Nanobody recognition of a bacterial thioredoxin-like fold protein

A glutamate on an exposed helix, with an arginine beside it and a patch of alanines one turn farther along, marked the site addressed on a bacterial thioredoxin-like fold domain-containing protein. The binder was a nanobody (VHH). All structures and binding outcomes described here were computed rather than measured.

Target sequence: MLSIKVLGPGCANCRKLEEVAREAVAATGVEAEIFKVTDMQQIIAYDVLKTPGLVINEKLVSSGRIPTPVSVAEWIRAAG

Starting nanobody: EVQVVESGGGLVQPGGSLRLSCAASGFSFSETRYVLAWYRQAPGNQHERVAIIYKTGITDYRDSVKGRFTISRDNAKNTGYLQMNSLKSEDTAVYYCATTLYTGGTRLEVKRYWGQGTQVTVSS

Structure prediction before any mutation:
């Protein structure tokens, strides 16, 4: 079970990143859980400098932008 | 009940073109979260994804078909398409349309639907 975390305070860009992550999970067929992390102490612990952040299996793979679903799917496959 | 039906396959010469169709029923492209993809399987081989179109309209292709194949959809007709140009003998396969619906919160619920496939044969 892959763990995916969307880091951010729940802004519009954070919601867009959630949808991109869901699309990518659906596209890969990998079983995954997608969590929203809104607590700032937890967000800072991932060394994210700019939200939204994307964490896959505890590794920060993107910050400060919304990657394409193609890129996220590649990162999902690499982690699974 | 969600169903997909492929059509448009046939026999063509190398360099020819075909357009495959994927007619979907039991859900609406306009109102449902989904990803649409085309897969193919040649005899003795594993299936492989040749093209994908995301709900947002972003596409991706297998390198061997990039520039020759184009995936698209028509939301009003609830139909996906694969335009195949400059066909080669190695494109010979049964082509399947796969529609993946996703819902849910933390644990994503994913349901994938496949058709029976349509044969594409590229031969002199």
């Amino acid at each position: 079970m892959l763990s995916i975390k969307v880091l951010g305070p729940g802004c519009a860009n954070c919601r867009k990143l959630e949808e991109v992550a869901r699309e990518a999970v659906a596209a890969t067929g990998v079983e995954a859980e997608i969590f929203k992390v809104t607590d700032m102490q937890q967000i800072i612990a991932y060394d994210v400098l700019k939200t939204p952040g994307l964490v896959i299996n505890e590794k920060l793979v993107s910050s400060g932008r919304i990657p394409t679903p193609v890129s996220v799917a590649e990162w999902i496959r690499a982690a699974g | 009940e969600v169903q997909v039906v492929e059509s448009g396959g046939g026999l063509v010469q190398p360099g020819g073109s075909l357009r495959l169709s994927c007619a979907a029923s039991g859900f609406s492209f306009s109102e449902t979260r989904y990803v649409l993809a085309w897969y193919r399987q040649a005899p003795g081989n594993q299936h492989e994804r040749v093209a994908i179109i995301y709900k947002t309209g972003i596409t991706d292709y297998r390198d061997s078909v990039k520039g020759r194949f184009t995936i698209s959809r028509d939301n009003a007709k609830n139909t996906g398409y694969l335009q195949m140009n400059s066909l080669k003998s190695e494109d010979t396969a049964v082509y399947y349309c796969a529609t993946t619906l996703y819902t849910g919160g933390t644990r994503l619920e994913v349901k994938r639907y496949w058709g029976q496939g349509t044969q594409v044969t590229v031969s002199s």

Residues were numbered sequentially along each chain, without an antibody numbering scheme. In the starting model, that glutamate, target Glu23, was hydrogen bonded to the backbone of the nanobody's CDR2 loop and lay against nanobody Tyr54 and Tyr102. CDR2 also reached target Pro69 and Val70 on another helix, while CDR3 ran across target Arg22 and Ala26 to the strand bearing Ile34. Each candidate was compared with the parent sequence, meaning the best design up to that point.

The first candidate had valine in place of Tyr54 and aspartate in place of Thr59, both in CDR2, and was inferior by the score. Tyr54 had rested against target Glu23, Ala27 and Pro69, whereas Thr59 had only grazed target Val70. The candidate could not be placed reliably on the target. Loss of the ring seemed the likelier cause, but the two replacements were not separated.

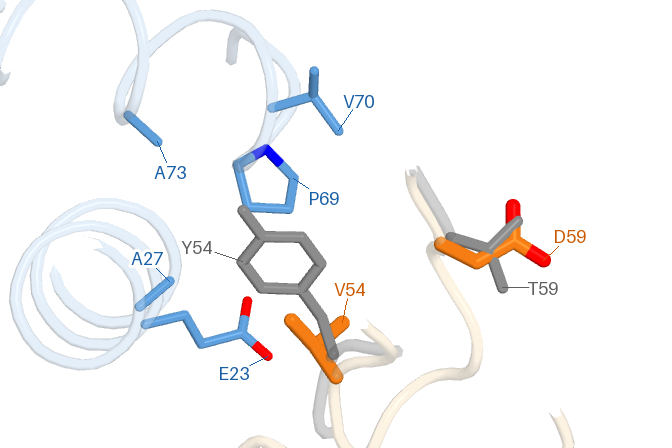
Valine in place of Tyr54 and aspartate in place of Thr59, overlaid on the parent pose near target Glu23, Ala27, Pro69 and Val70, with old side chains gray, new ones orange and target residues blue. In every panel, a dashed line is a polar contact in that particular model; the discussion ignores those that don't recur across predictions.

Phenylalanine in place of Tyr54, combined with tyrosine in place of Arg112 in CDR3, was predicted to bind more weakly. Phenylalanine kept the ring but lacked the hydroxyl, and the other replacement removed an arginine that had donated a hydrogen bond to the backbone of target Ala26. No dependable model of the complex emerged, and either loss could have been responsible.

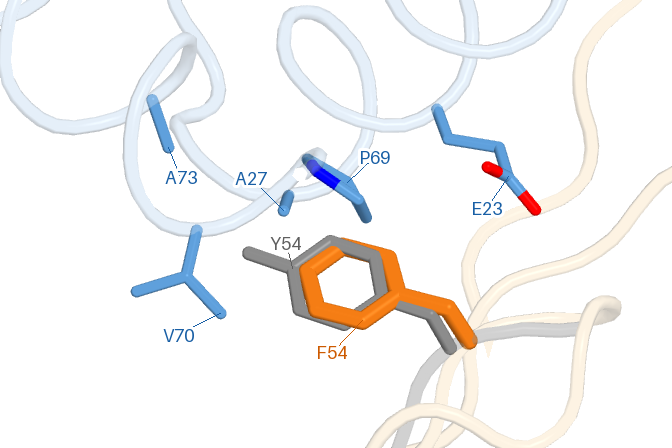
Phenylalanine in place of Tyr54, beside target Glu23, Ala27 and Pro69.

With arginine in place of Tyr54 as its only change, the next candidate was far inferior by the score. A positive charge might have seemed a good partner for target Glu23, but the tyrosine had also covered the nonpolar surfaces of target Ala27 and Pro69. A flexible, charged side chain was probably a poor substitute there, although its own position remained uncertain.

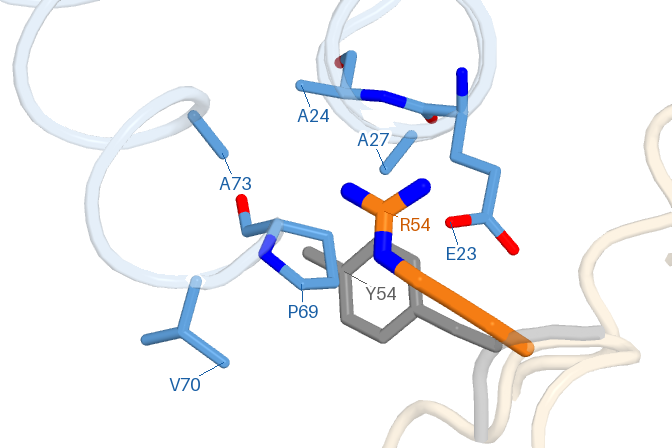
Arginine in place of Tyr54, overlaid on the parent pose among target Glu23, Ala24, Ala27 and Pro69.

A candidate with serine in place of Thr56, in CDR2, was predicted to bind more tightly. Threonine had bonded to target Glu23 through its backbone alone. Serine kept that hydrogen bond and added one from its side chain, and elsewhere nanobody Arg107 came into contact with target Met1. Since both residues offered a hydroxyl, removing the threonine methyl may have let that group turn toward the carboxylate. Ser56 became part of the parent sequence.

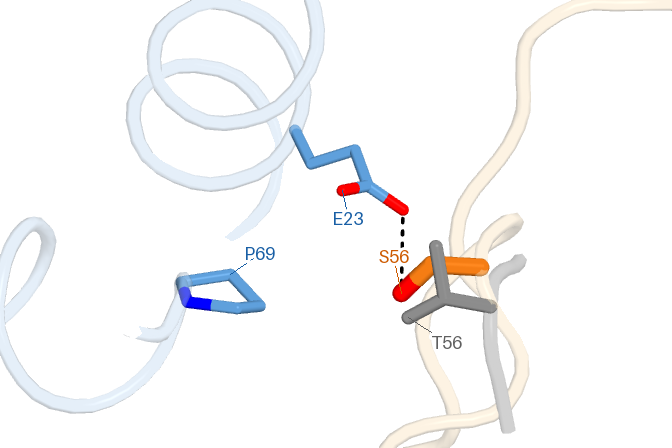
Serine in place of Thr56, with target Glu23 and Pro69.

On this new parent, valine in place of Tyr54 was far inferior by the score. The model no longer settled on a binding arrangement, and this time the loss could be assigned to position 54 alone. A short, branched side chain presumably could not span the distance from target Glu23 and Ala27 on one helix to Pro69 on the other. Nonpolar character by itself appeared insufficient.

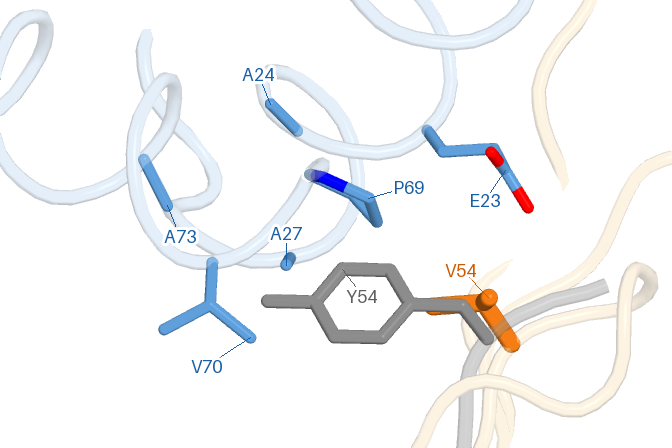
Valine in place of Tyr54, overlaid on the parent pose near target Glu23, Ala27 and Pro69.

Glutamate in place of Arg107, in CDR3, gave a candidate predicted to bind much more weakly. In the parent, the arginine had lain against target Met1 and Glu33 and formed a salt bridge with the latter. The new contacts could not be established, but reversing the charge would have set one carboxylate near another, plausibly turning attraction into repulsion.

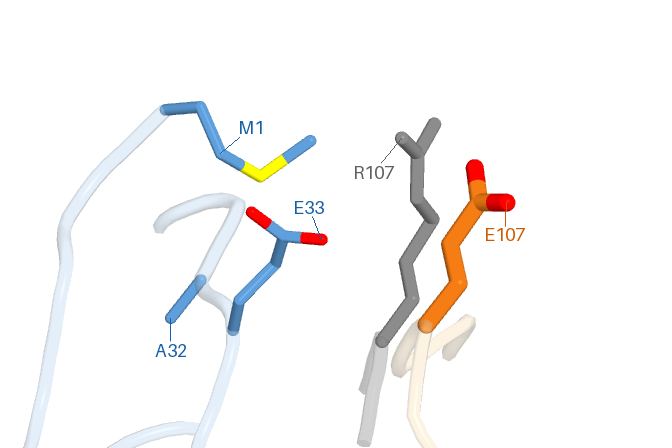
Glutamate in place of Arg107, overlaid on the parent pose beside target Met1, Ala32 and Glu33.

Arginine in place of Tyr102, also in CDR3, was far inferior by the score. The tyrosine had covered target Arg22, Glu23 and Ala26 along the helix face. No trustworthy geometry was obtained for the candidate. It probably suffered both from losing a flat packing surface and from bringing a positive charge close to target Arg22.

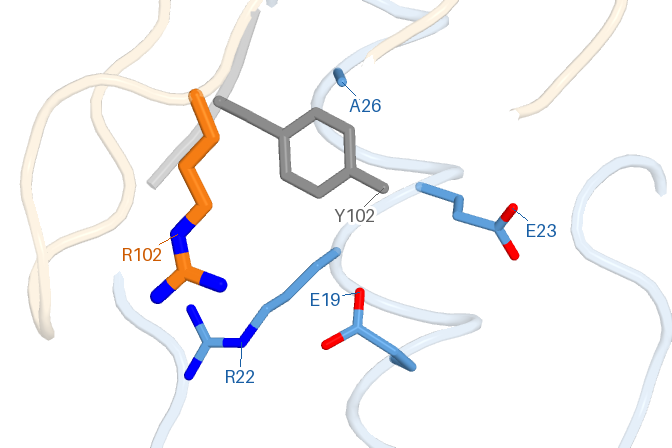
Arginine in place of Tyr102, overlaid on the parent pose against target Glu19, Arg22, Glu23 and Ala26.

The next candidate combined lysine in place of Arg33, in CDR1, with phenylalanine in place of Tyr102, and was predicted to bind far more weakly. Arg33 had formed a salt bridge with target Glu19 while sitting near the like charge of target Arg22. Lysine preserved the charge with less reach, and phenylalanine lacked the hydroxyl that had bonded to Glu19 in the starting model, though not in this parent. A poorer hold on Glu19 was therefore possible, but the complex was too uncertain to show it, and neither replacement was tested alone.

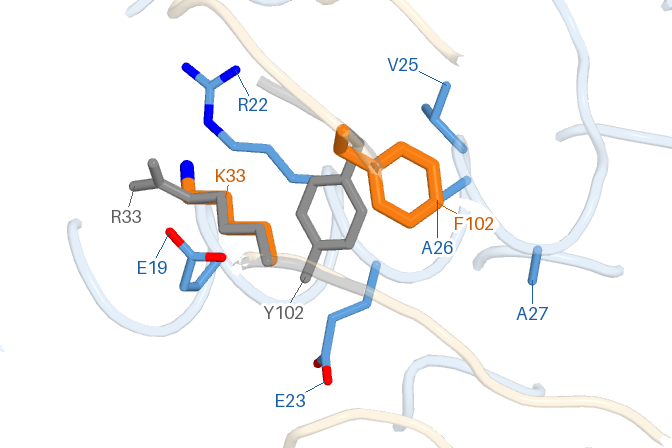
Lysine in place of Arg33 and phenylalanine in place of Tyr102, overlaid on the parent pose near target Glu19, Arg22, Glu23 and Ala26.

Valine in place of Ile58 in CDR2, together with threonine in place of Val110 in CDR3, was superior by the score. The smaller residue at 58 maintained the contact with target Pro69. At 110, valine had scarcely reached target Ala26, whereas threonine settled against it. The pair may have allowed a closer fit to the helices, although the share of each was unknown. Both replacements were carried forward.

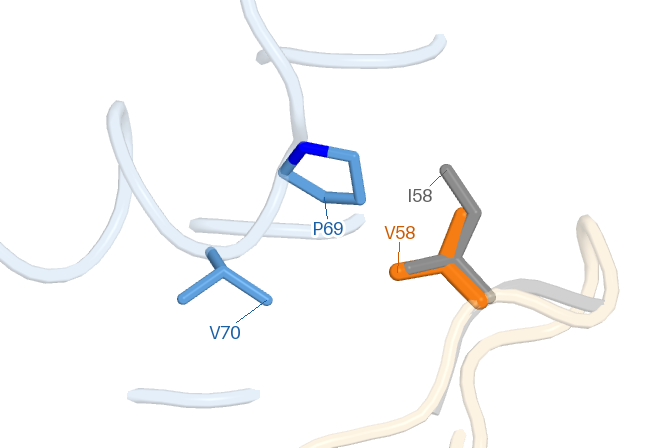
Valine in place of Ile58, next to target Pro69 and Val70.

Arginine in place of Tyr54, tried on this updated parent, was predicted to bind much more weakly. The tyrosine had still been lying across target Glu23, Ala27 and Pro69, and without it no convincing complex was found. The adjustments elsewhere had evidently not made this position more tolerant of arginine.

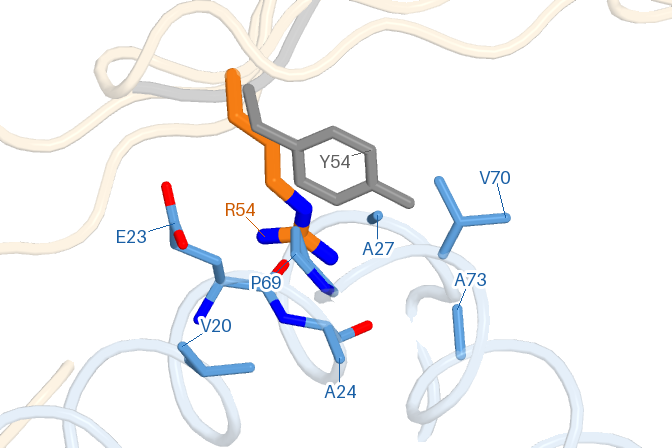
Arginine in place of Tyr54, overlaid on the parent pose with target Val20, Glu23, Ala27 and Pro69.

A candidate with glutamate in place of Gly105, in CDR3, was predicted to bind more tightly. In the parent, glycine had made only glancing contact with target Arg22 and Ile34. Glutamate lay against Arg22, and its backbone formed a hydrogen bond to that residue, as the glycine had in the starting model. The opposite charges may have helped, but no salt bridge was seen. Elsewhere, nanobody Val35 gained contact with target Ala27, while framework Arg49 lost its hydrogen bond to the Ala27 backbone and nanobody Thr100 lost contact with target Ala26. Glu105 joined the parent sequence.

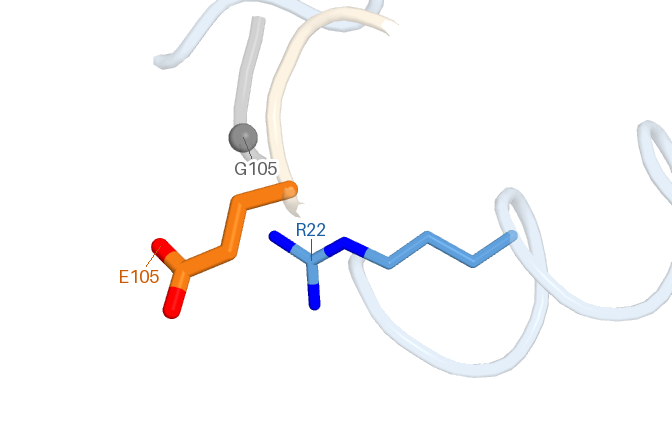
Glutamate in place of Gly105, alongside target Arg22.

Lysine in place of Ser56 was far inferior by the score. Serine had engaged target Glu23 through both backbone and hydroxyl, and the lysine candidate had no well-defined placement. Together with the threonine comparison, this suggested that a compact hydrogen bond donor suited the position better than a long side chain, even one of complementary charge.

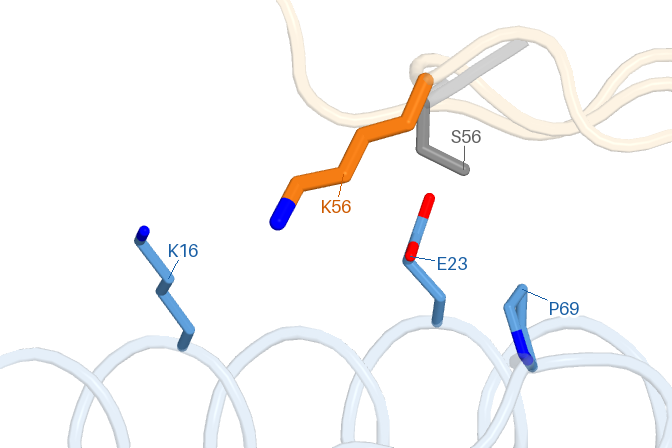
Lysine in place of Ser56, overlaid on the parent pose near target Lys16, Glu23 and Pro69.

With aspartate in place of Glu105 and leucine in place of Thr106, the nanobody was predicted to bind far more weakly. Glu105 had leaned on target Arg22, while Thr106 had made a backbone-to-backbone hydrogen bond with target Ile34 and touched target Phe35. Shortening one side chain and enlarging its neighbor might have disturbed this stretch of CDR3, but the model was not reliable enough to show how, or which change mattered.

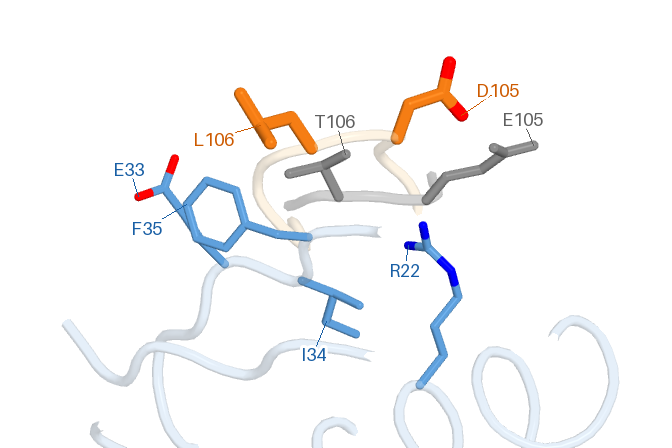
Aspartate in place of Glu105 and leucine in place of Thr106, with target Arg22, Glu33, Ile34 and Phe35.

Phenylalanine in place of both Tyr54 and Tyr102 was far inferior by the score. In this parent, Tyr54 contacted target Glu23, Ala27, Pro69 and Val70, and Tyr102 was hydrogen bonded to target Glu19 as well as covering the helix. Only the hydroxyls were removed, yet the binding mode became uncertain. Loss of the bond to Glu19 offered one explanation. The contacts showed no comparable role for the Tyr54 hydroxyl, although a contribution from it could not be excluded.

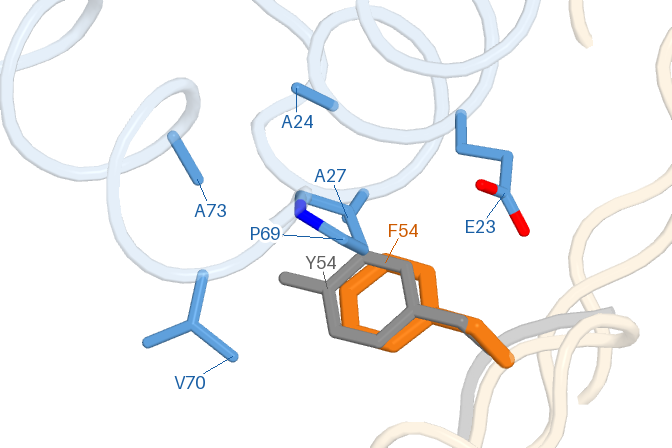
Phenylalanine in place of Tyr54, overlaid on the parent pose among target Glu23, Ala27, Pro69 and Val70.

Arginine in place of Lys55 in CDR2, paired with tryptophan in place of Leu108 in CDR3, was predicted to bind much more weakly. Position 55 kept its backbone hydrogen bond to target Glu23. Leucine had touched target Arg22 and Val25, and tryptophan extended this to target Glu18, Ala21, Ala32 and Ile34. Around it the interface shifted: nanobody Val35 moved from target Ala27 to Ala26, and nanobody Arg49 and Thr100 regained their earlier contacts, but Glu105 no longer rested on target Arg22, nor Thr106 on target Phe35. The bulky indole may have displaced its own loop, though the contacts did not clearly explain so large a decline and the arginine could have contributed.

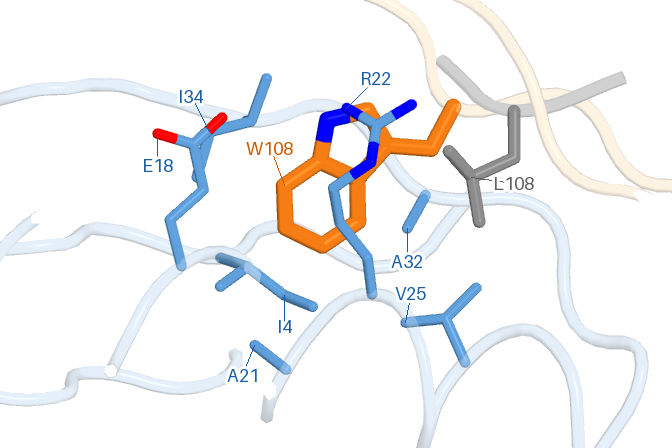
Tryptophan in place of Leu108, among target Glu18, Ala21, Arg22, Val25, Ala32 and Ile34.

Glutamate in place of Thr106 was far inferior by the score. Threonine had held the loop against the target strand at Ile34 and Phe35, and no secure arrangement was predicted without it. Its branched side chain may have favored the extended backbone needed for that pairing. The nearby charge of target Glu33 could have been a further obstacle for glutamate.

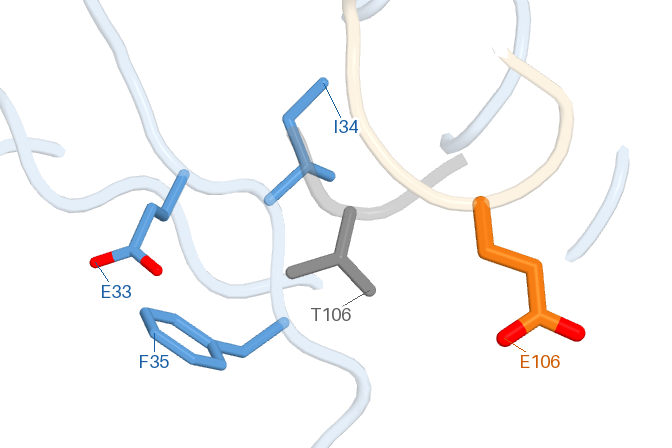
Glutamate in place of Thr106, overlaid on the parent pose along target Glu33, Ile34 and Phe35.

Arginine in place of Tyr54, now in the parent containing Glu105, was again far inferior by the score. The ring's contacts here included target Val70 as well as Glu23, Ala27 and Pro69, and the arginine candidate once more yielded no credible complex. The same result in three backgrounds pointed to a local mismatch with this largely nonpolar surface.

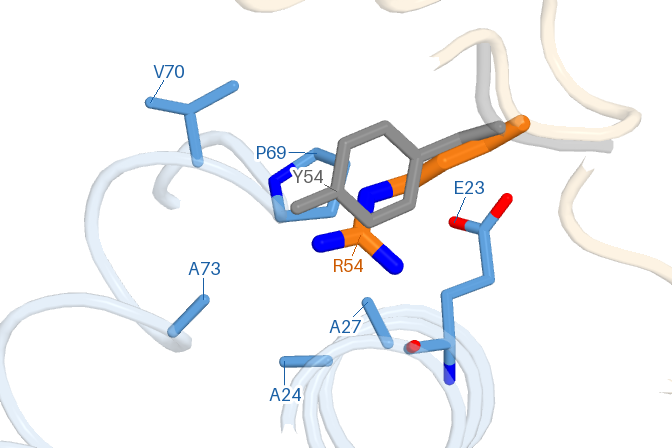
Arginine in place of Tyr54, overlaid on the parent pose beside target Glu23, Ala27, Pro69 and Val70.

A candidate with tryptophan in place of Thr106 was predicted to bind far more weakly. An indole could in principle have stacked on target Phe35, which threonine had touched, but the nanobody's position was left unresolved. Since both a charged and a large neutral replacement had fared badly, as had the pair containing leucine, the common cause was probably loss of a small side chain compatible with backbone pairing to target Ile34.

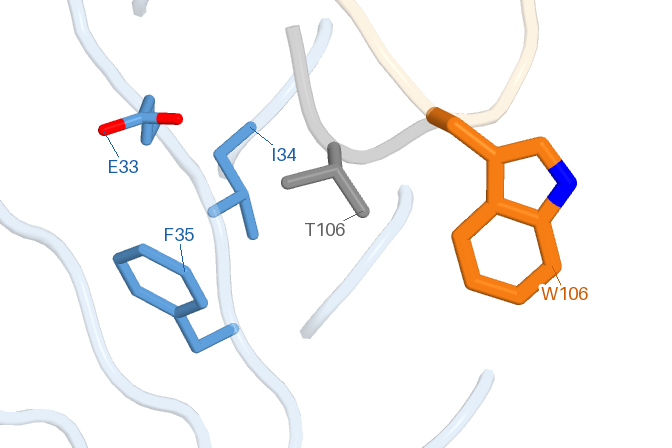
Tryptophan in place of Thr106, overlaid on the parent pose next to target Glu33, Ile34 and Phe35.

The best design overall had serine in place of Thr56, valine in place of Ile58, glutamate in place of Gly105 and threonine in place of Val110. It was far superior to the starting nanobody by the score, and its interface was predicted with moderate confidence.

Final nanobody: EVQVVESGGGLVQPGGSLRLSCAASGFSFSETRYVLAWYRQAPGNQHERVAIIYKSGVTDYRDSVKGRFTISRDNAKNTGYLQMNSLKSEDTAVYYCATTLYTGETRLETKRYWGQGTQVTVSS

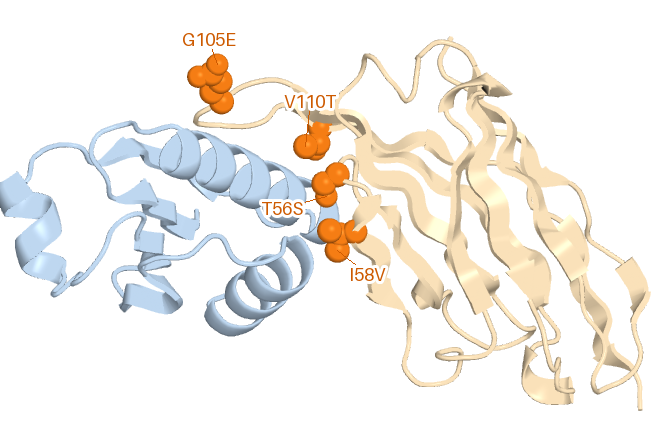
The whole final complex, with the target pale blue, the nanobody pale orange and the side chains that differ from the start as orange spheres.

Taken together, the predictions favored a binder that covered the target helices with tyrosines at 54 and 102 and met target Glu23 with the CDR2 backbone and a small hydroxyl side chain at 56. Along CDR3 they favored glutamate at 105 against target Arg22, threonine at 106 beside the target strand, and arginine at 107 near target Met1 and Glu33. Support for arginine at 33 opposite target Glu19, leucine at 108 on target Val25, and valine at 58 with threonine at 110 came only from paired replacements. The predictions disfavored arginine at either tyrosine position, valine at 54, removal of both tyrosine hydroxyls, lysine at 56, larger side chains at 106 and a negative charge at 107. In these models, neither an opposite charge nearby nor a broader patch of contact was enough when it came at the expense of a side chain that already fitted.